Tuning a minibinder against a phage terminase subunit

A lone tryptophan sits among aliphatic side chains and acidic residues on a mostly helical surface of the target, a putative terminase endonuclease subunit of bacteriophage origin from Enterobacteriaceae. A 63-residue minibinder is modelled against this surface, touching it mainly through its first and third helices.

Target sequence: MPTPMQRQRARQMDEHRAALMTRTDGSAISTESQHIKLLALDNDIRQLHNMELLSDKLEFKRNTLLPRWLPHAQAYLEGERVYQNPILVYCIIWLFDTGQFEMALRWADIAIEQGQKTPENFKSELPTFVAHFILEWAETEAERGNSIAPYFQQVFEKNP

Starting binder: MNPNFSPSLRRVLAAAEEALDFMERYMSGKDYSDLAASYERTLRTGDMEDARELIRRLREAVA

Backbone model:
Amino acid sequence: MPTPMQRQRARQMDEHRAALMTRTDGSAISTESQHIKLLALDNDIRQLHNMELLSDKLEFKRNTLLPRWLPHAQAYLEGERVYQNPILVYCIIWLFDTGQFEMALRWADIAIEQGQKTPENFKSELPTFVAHFILEWAETEAERGNSIAPYFQQVFEKNP
Amino acid sequence: MNPNFSPSLRRVLAAAEEALDFMERYMSGKDYSDLAASYERTLRTGDMEDARELIRRLREAVA
Repeated sequence: MPTPMQRQRARQMDEHRAALMTRTDGSAISTESQHIKLLALDNDIRQLHNMELLSDKLEFKRNTLLPRWLPHAQAYLEGERVYQNPILVYCIIWLFDTGQFEMALRWADIAIEQGQKTPENFKSELPTFVAHFILEWAETEAERGNSIAPYFQQVFEKNP
Repeated sequence: MNPNFSPSLRRVLAAAEEALDFMERYMSGKDYSDLAASYERTLRTGDMEDARELIRRLREAVA
């Protein structure tokens, strides 16, 4: 059963669609705008895949991809219409990759309840993928629990 | 959660709880009662080795 916020979102989207009805195939302006965004997203994904270093990939996700695409994912979530949106799903993945777990988990709950599919190059459904992210993070924290804290290393080591 | 646990142990246990809750909500074709009991036991012991074993078992269950 949809939450009050989900019902509000659905109503707002219907009103927005009605305002666009002067273009016909009524949804076509929205469809073209999303289609153009998805082409741009595909270009960004290709650029990401062409990077060789994991550190470069992480910096690109944090400093370019999330700032570029989070506003679009947020706008989708604030809207009332539910549709398959790879922008949302990639943003969730990149939020996990960059350690922003609280937002990633909140958005993952919404995306899973909407039935969002993982991108075509992924083997697992979204819930399984999210569980793997959570457990990978937990395993990393367990390994760090046995080592010297980075704060000590930072204070102990002086820059040249 | 016990405030005397190390920050690292608390983060591991929070992540394990989240994973278990997520799997129970969305991957419900499996029986998680042994894993839930293991989580509760780890909360009582506060032992990082128990937490690592719990994570290992959760990863096996996700497969």

All structures and binding effects here are computed predictions, and experiments might show something different. Each mutant is made from and compared with the working design, the best binder so far. Residues numbered above 100 belong to the target, and all mutations are in the binder.

Val62, on the binder's third helix, rests against the target's Ala131, His132 and Leu135. Is V62S expected to strengthen, weaken or preserve binding? Prediction: It weakens it. No reliable pose emerges, but serine may be too small and polar to replace valine's packing.

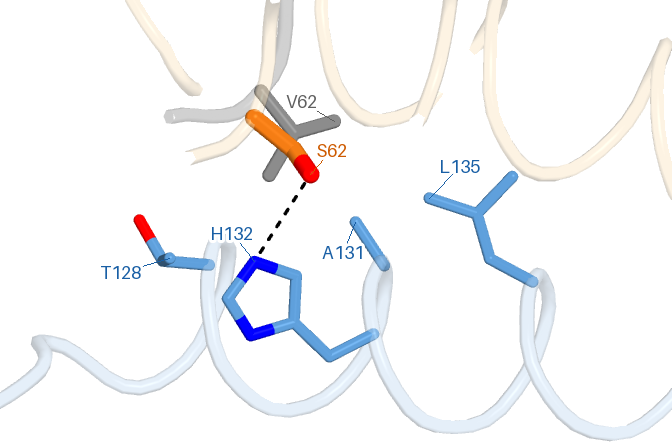
V62S beside Thr128, Ala131, His132 and Leu135, with the old side chain gray, the new one orange and target residues blue. Dashes in these pictures mark polar contacts in a single prediction; the description keeps to bonds found in a majority of the models.

Val12, on the first helix, lies against the target's Glu141 and Ala142. Is V12Q good or bad for modelled binding? Prediction: Bad. The mutant's placement is uncertain, and a longer, polar side chain probably fits this close contact poorly.

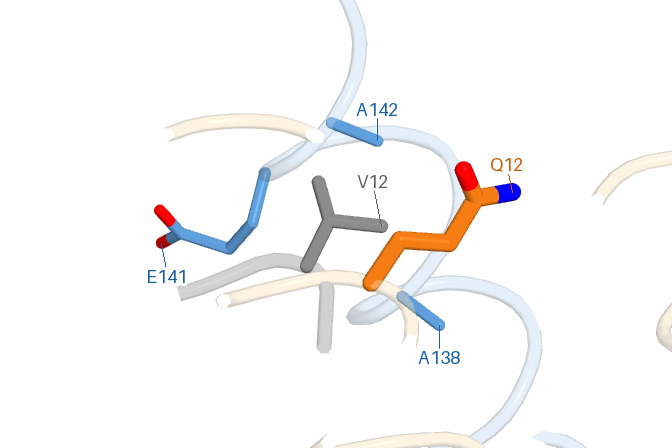
V12Q with target residues Ala138, Glu141 and Ala142.

Back at Val62, next to Ala131, His132 and Leu135, should V62N count as a predicted gain of binding? Prediction: No, it is neutral, and valine stays. Asn62 trades the packing for a hydrogen bond to the backbone of the target's Thr128, while the binder's Glu18 loses touch with Leu105. The new bond may provide compensation that the shorter serine cannot.

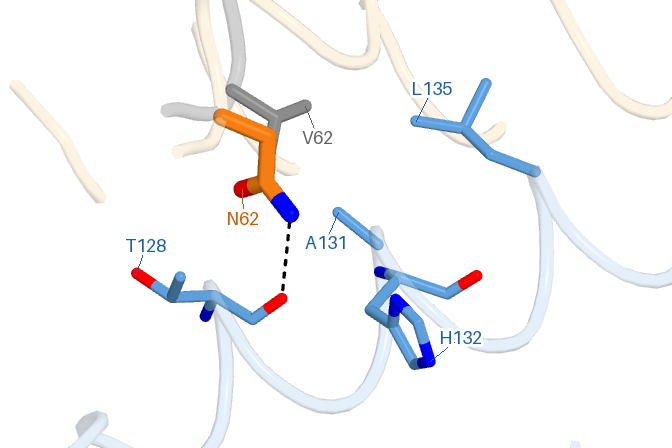
V62N with target residues Thr128, Ala131, His132 and Leu135.

Arg59, on the third helix, leans on the target's Leu135 and forms a salt bridge with Glu139. Is R59K computed to bind more strongly or more weakly than the working design? Prediction: More strongly, and R59K is carried forward. Lys59 keeps both contacts and adds a salt bridge to Glu136. Pairing one flexible cation with two carboxylates plausibly explains the gain.

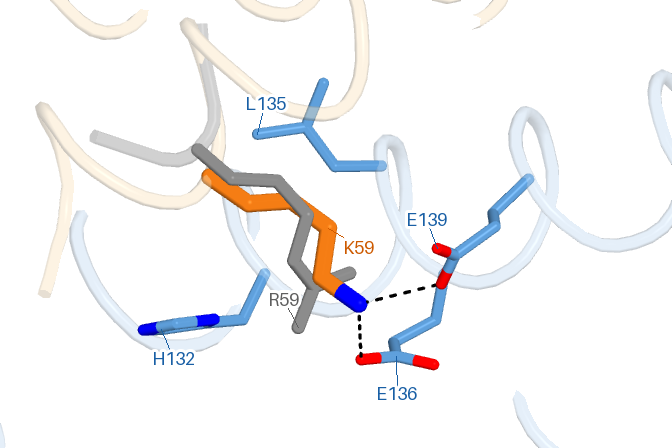
R59K with target residues Leu135, Glu136 and Glu139.

V12Y puts an aromatic ring where valine meets Glu141 and Ala142. Is it expected to outperform the working design? Prediction: No, it falls far short. No dependable binding arrangement is found. Together with the glutamine result, this suggests that there is room here only for a compact side chain.

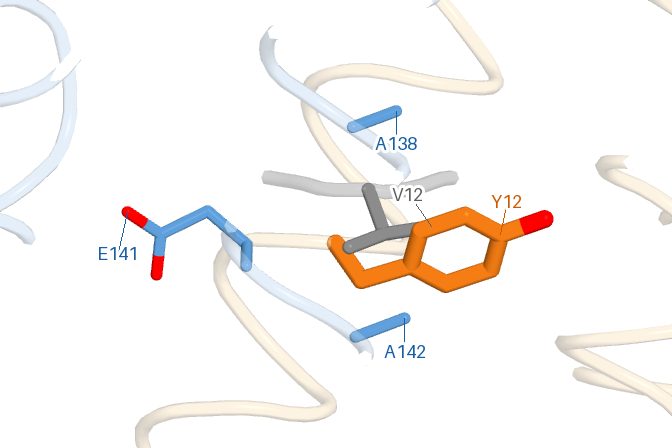
V12Y with target residues Ala138, Glu141 and Ala142.

Leu58, on the third helix, touches the target's Leu135. What would you anticipate for binding with L58V? Prediction: A large decline. The complex cannot be modelled with confidence. Valine is still hydrophobic, but it may be too short to reach Leu135, and its branching near the backbone suits a helix less well.

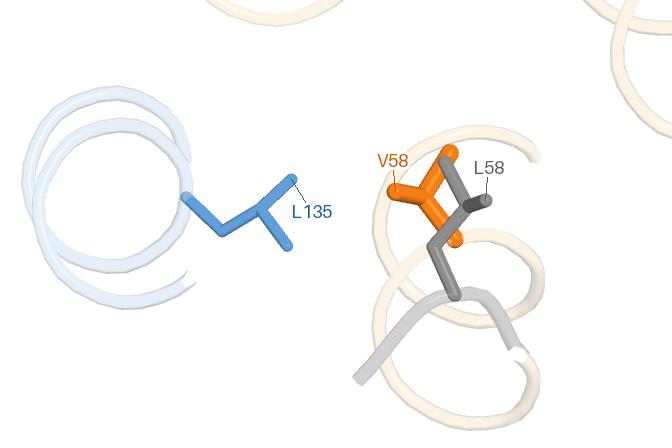
L58V with target residue Leu135.

Ser8, early in the first helix, hydrogen-bonds to the target's Glu141. By your estimate, does S8W strengthen, weaken or preserve binding? Prediction: It weakens it greatly. The mutant has no convincing pose. The bulky indole probably cannot reproduce serine's short-range bond and may crowd the end of the target helix.

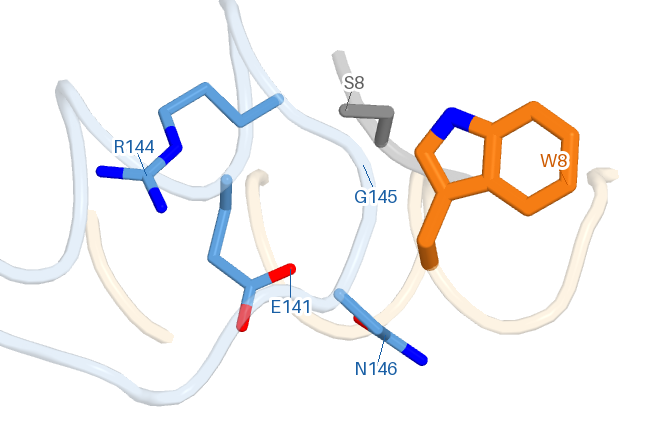
S8W with target residues Glu141, Arg144, Gly145 and Asn146.

Phe22, late in the first helix, sits against the target's Ile112, Val130 and Ile134. Is F22E good or bad for predicted binding? Prediction: Very bad. The new contacts cannot be established, but pressing a carboxylate into a hydrophobic patch would cost it its surrounding water with little in return.

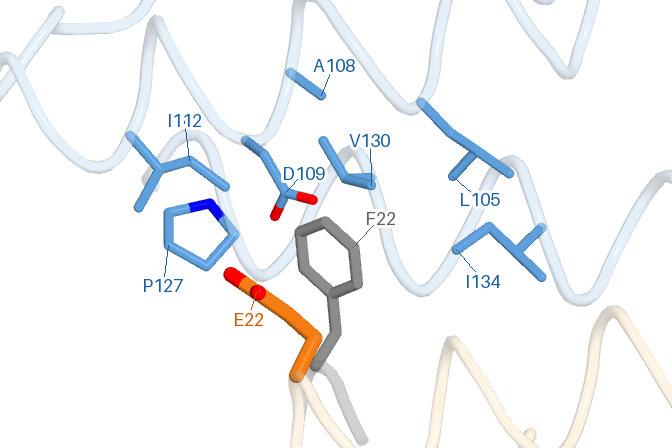
F22E overlaid on the working design's pose, with target residues Ile112, Val130 and Ile134.

F22P replaces the same ring, on the same three target residues, with proline. Should it be expected to gain binding? Prediction: No, it loses a great deal. Its position on the target is unresolved. Proline lacks the backbone NH that a helix uses for hydrogen bonding, so it likely distorts the helix as well as removing the ring's packing.

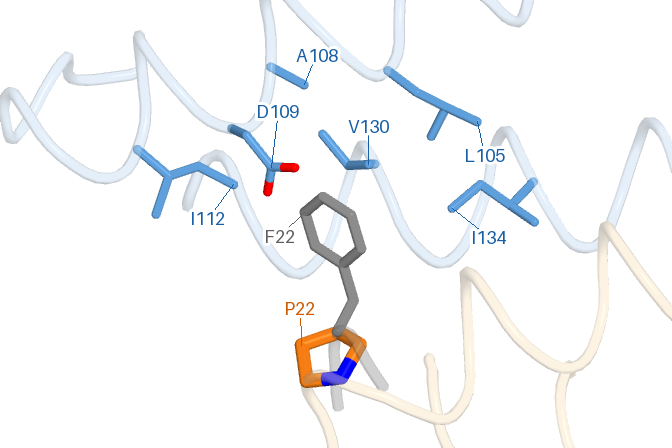
F22P overlaid on the working design's pose, with target residues Ile112, Val130 and Ile134.

Arg52, on the third helix, hydrogen-bonds to Asn146 in a target loop. Is R52S a stronger or weaker binder in the model? Prediction: Much weaker. No trustworthy complex results, and serine is presumably too short to span the gap that arginine crosses.

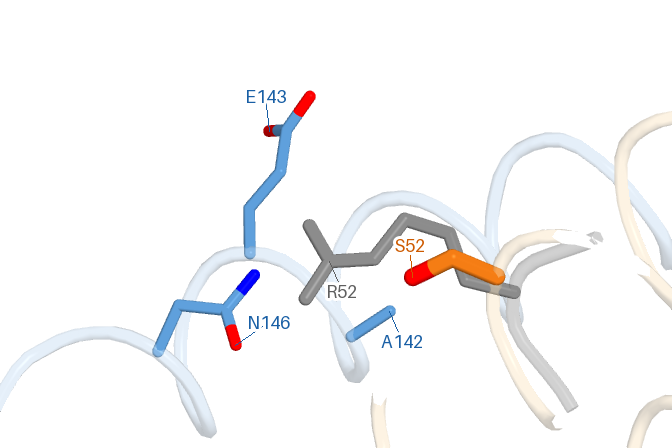
R52S with target residues Ala142, Glu143 and Asn146.

Ile55, one turn along that helix, nestles against the target's Leu135 and Ala138. Does I55F outperform the working design in computed binding? Prediction: No, it does far worse. The binder cannot be placed reliably, perhaps because a rigid ring overfills the space and pushes binder and target apart.

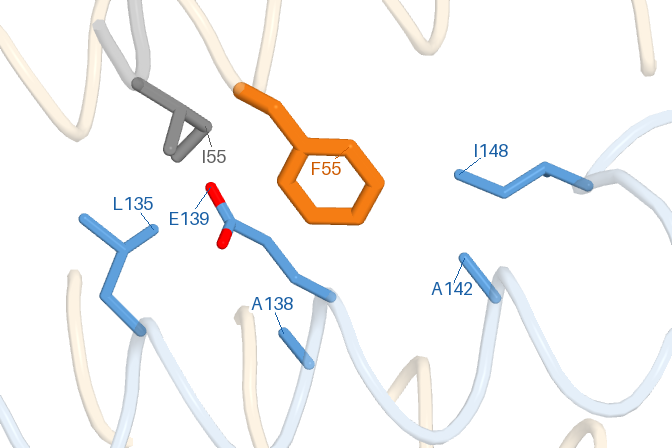
I55F with target residues Leu135, Ala138, Glu139 and Ala142.

Phe22 still contacts Ile112, Val130 and Ile134. What outcome would you anticipate from F22L? Prediction: An improvement, and F22L joins R59K in the working design. Leu22 settles against Val130 and Ala131. Elsewhere, Lys59 gains packing with Glu139 and Val62 with Leu135, while Ala15, Glu18 and Ala19 lose contact with Ala138, Leu105 and Ile134, respectively. Unlike glutamate or proline, leucine is both hydrophobic and comfortable in a helix, and its smaller size may let the third helix seat more closely.

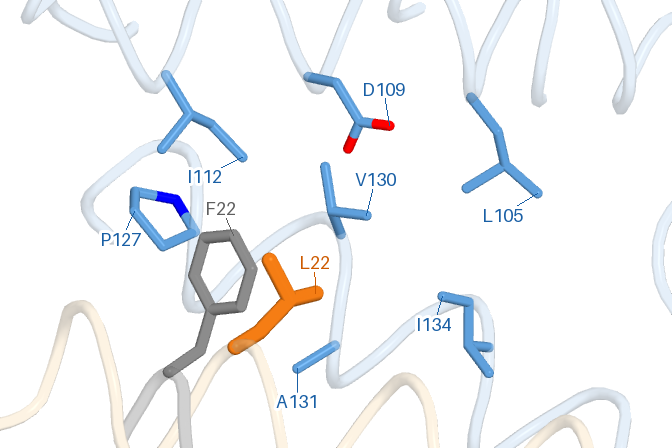
F22L with target residues Ile112, Val130, Ala131 and Ile134.

Ser8 retains its hydrogen bond to Glu141. Is S8N expected to strengthen, weaken or preserve binding? Prediction: It preserves it, and serine stays. Asn8 bonds to both the backbone and the side chain of Glu141. A small polar residue seems sufficient here, with no evident reward for the extra bond.

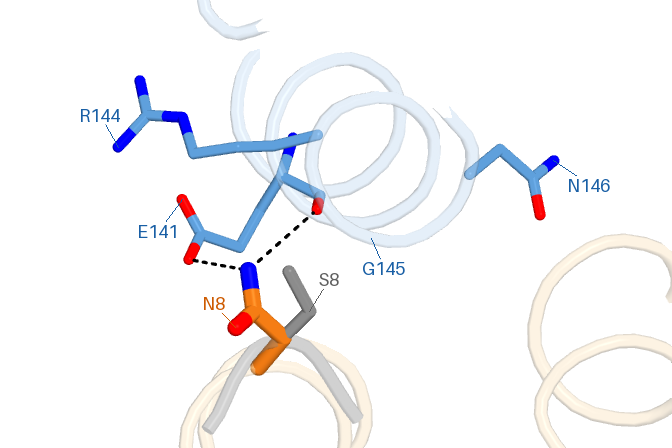
S8N with target residues Glu141, Arg144, Gly145 and Asn146.

In the current working design, Arg52 lies against the target's Ala142. Is R52H good or bad for modelled binding? Prediction: Very bad. His52 makes no lasting contact with the target, and the binder shifts. Ser8 loses its bond to Glu141, and the binder's Met27 leaves Pro127 and Thr128. As with serine, the loss of arginine's reach or positive charge is a likely cause.

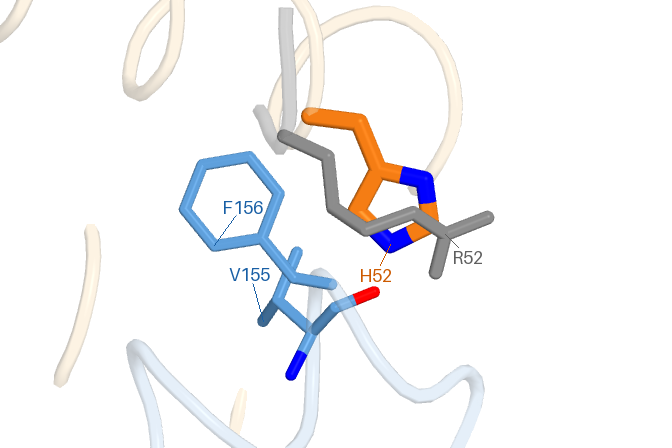
R52H with the working design overlaid on the mutant's pose, showing target residues Val155 and Phe156.

Ala19, on the first helix, faces the target's Leu135 at close range. Should A19D count as a predicted gain of binding? Prediction: No, it is a large loss. No clear pose is obtained. Aspartate probably brings both unwanted bulk and an unpaired charge into a snug nonpolar contact.

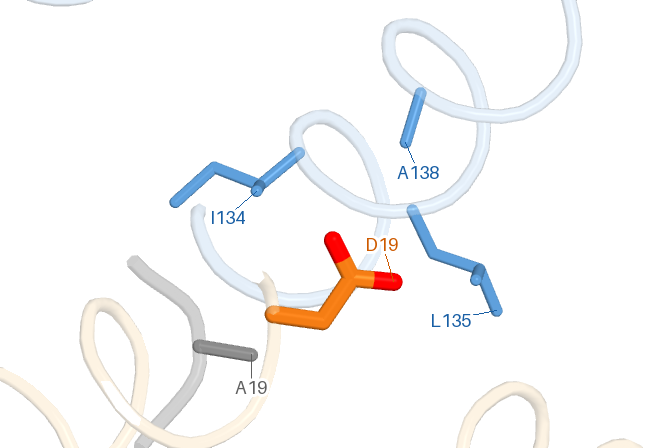
A19D with target residues Ile134, Leu135 and Ala138.

Leu43, on the second helix, has no consistent contact with the target. Is L43A expected to bind more strongly or more weakly? Prediction: Far more weakly, with no well-defined complex. Interface contacts do not explain this, though the leucine may support the fold that aligns the other two helices.

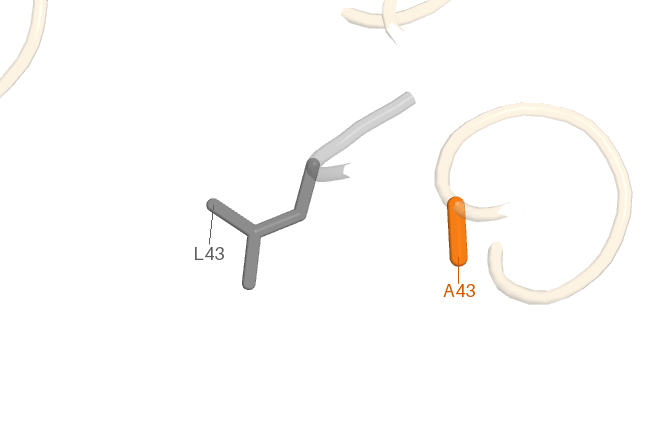
L43A overlaid on the working design's pose, with no target residue near enough to draw.

Arg11, on the first helix, lies on the site's tryptophan, Trp137, and forms salt bridges with Glu141 and Glu157. Does R11H outperform the working design in the model? Prediction: No, they perform alike, and arginine stays. His11 touches Trp137, Phe152 and Gln153, and this added packing may offset the lost salt bridges.

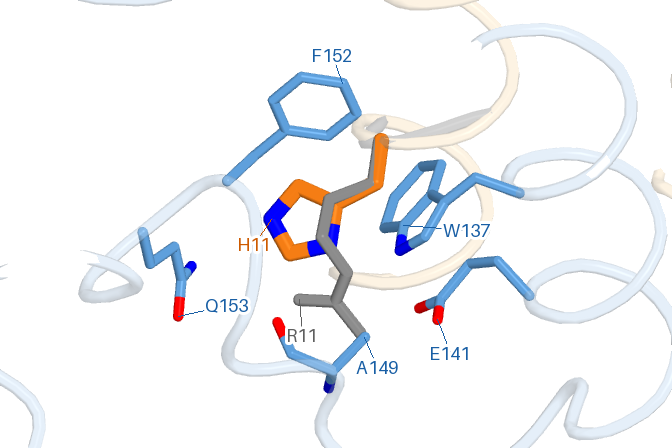
R11H with the working design overlaid on the mutant's pose, showing target residues Trp137, Glu141, Phe152 and Gln153.

Ala14, also on the first helix, makes no persistent contact with the target. What would you anticipate from A14V? Prediction: Essentially no change, so alanine stays. Val14 does not engage the target either, which is probably why the extra bulk matters little.

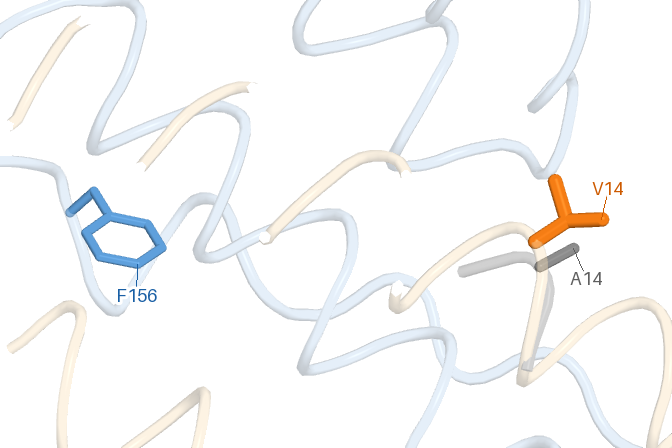
A14V with target residue Phe156.

Glu18, on the first helix, touches the target's Ile134 and sits near the negative charge of Asp109. By your estimate, does E18K strengthen, weaken or preserve binding? Prediction: It strengthens it, and E18K is kept. Lys18 still touches Ile134 and now forms a salt bridge with Asp109. Nearby, the binder's Leu22, Met23 and Tyr26 gain contacts with Pro127, Ala131 and Glu125, respectively, while Tyr26 leaves Ile112 and Met27 leaves Pro127 and Thr128. Turning repulsion into attraction is the likeliest source of the gain.

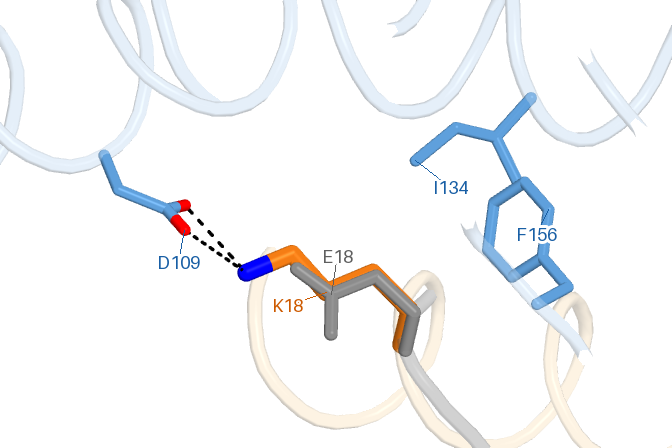
E18K with target residues Asp109, Ile134 and Phe156.

The best design overall is E18K/F22L/R59K. It is predicted to bind far better than the starting binder, and its interface is modelled with confidence.

Final binder: MNPNFSPSLRRVLAAAEKALDLMERYMSGKDYSDLAASYERTLRTGDMEDARELIRRLKEAVA

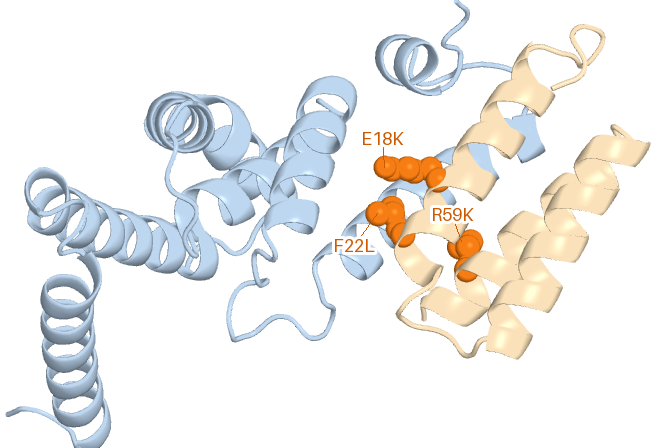
The whole final complex, with the target pale blue, the binder pale orange and the side chains that differ from the start as orange spheres.

For this target, the predictions favor a closely fitted hydrophobic center flanked by positive charge. The binder's Ala19, Ile55 and Leu58 gather around the target's Leu135, Val12 fits against Glu141 and Ala142, and leucine is the best residue tried at position 22, over Pro127, Val130 and Ala131. Lysine at 18 pairs with Asp109, lysine at 59 pairs with Glu136 and Glu139, and position 52 favors the long arginine that reaches Ala142. The edges allow more choice: serine or asparagine at 8, arginine or histidine at 11 against Trp137, alanine or valine at 14, and valine or asparagine at 62.

The predictions disfavor larger side chains at 12 and 55, a bulky ring at 8, negative charge at 18, 19 or 22, proline at 22, shorter residues at 52 and 58, and serine at 62. They also favor keeping Leu43, even though it lies away from the interface.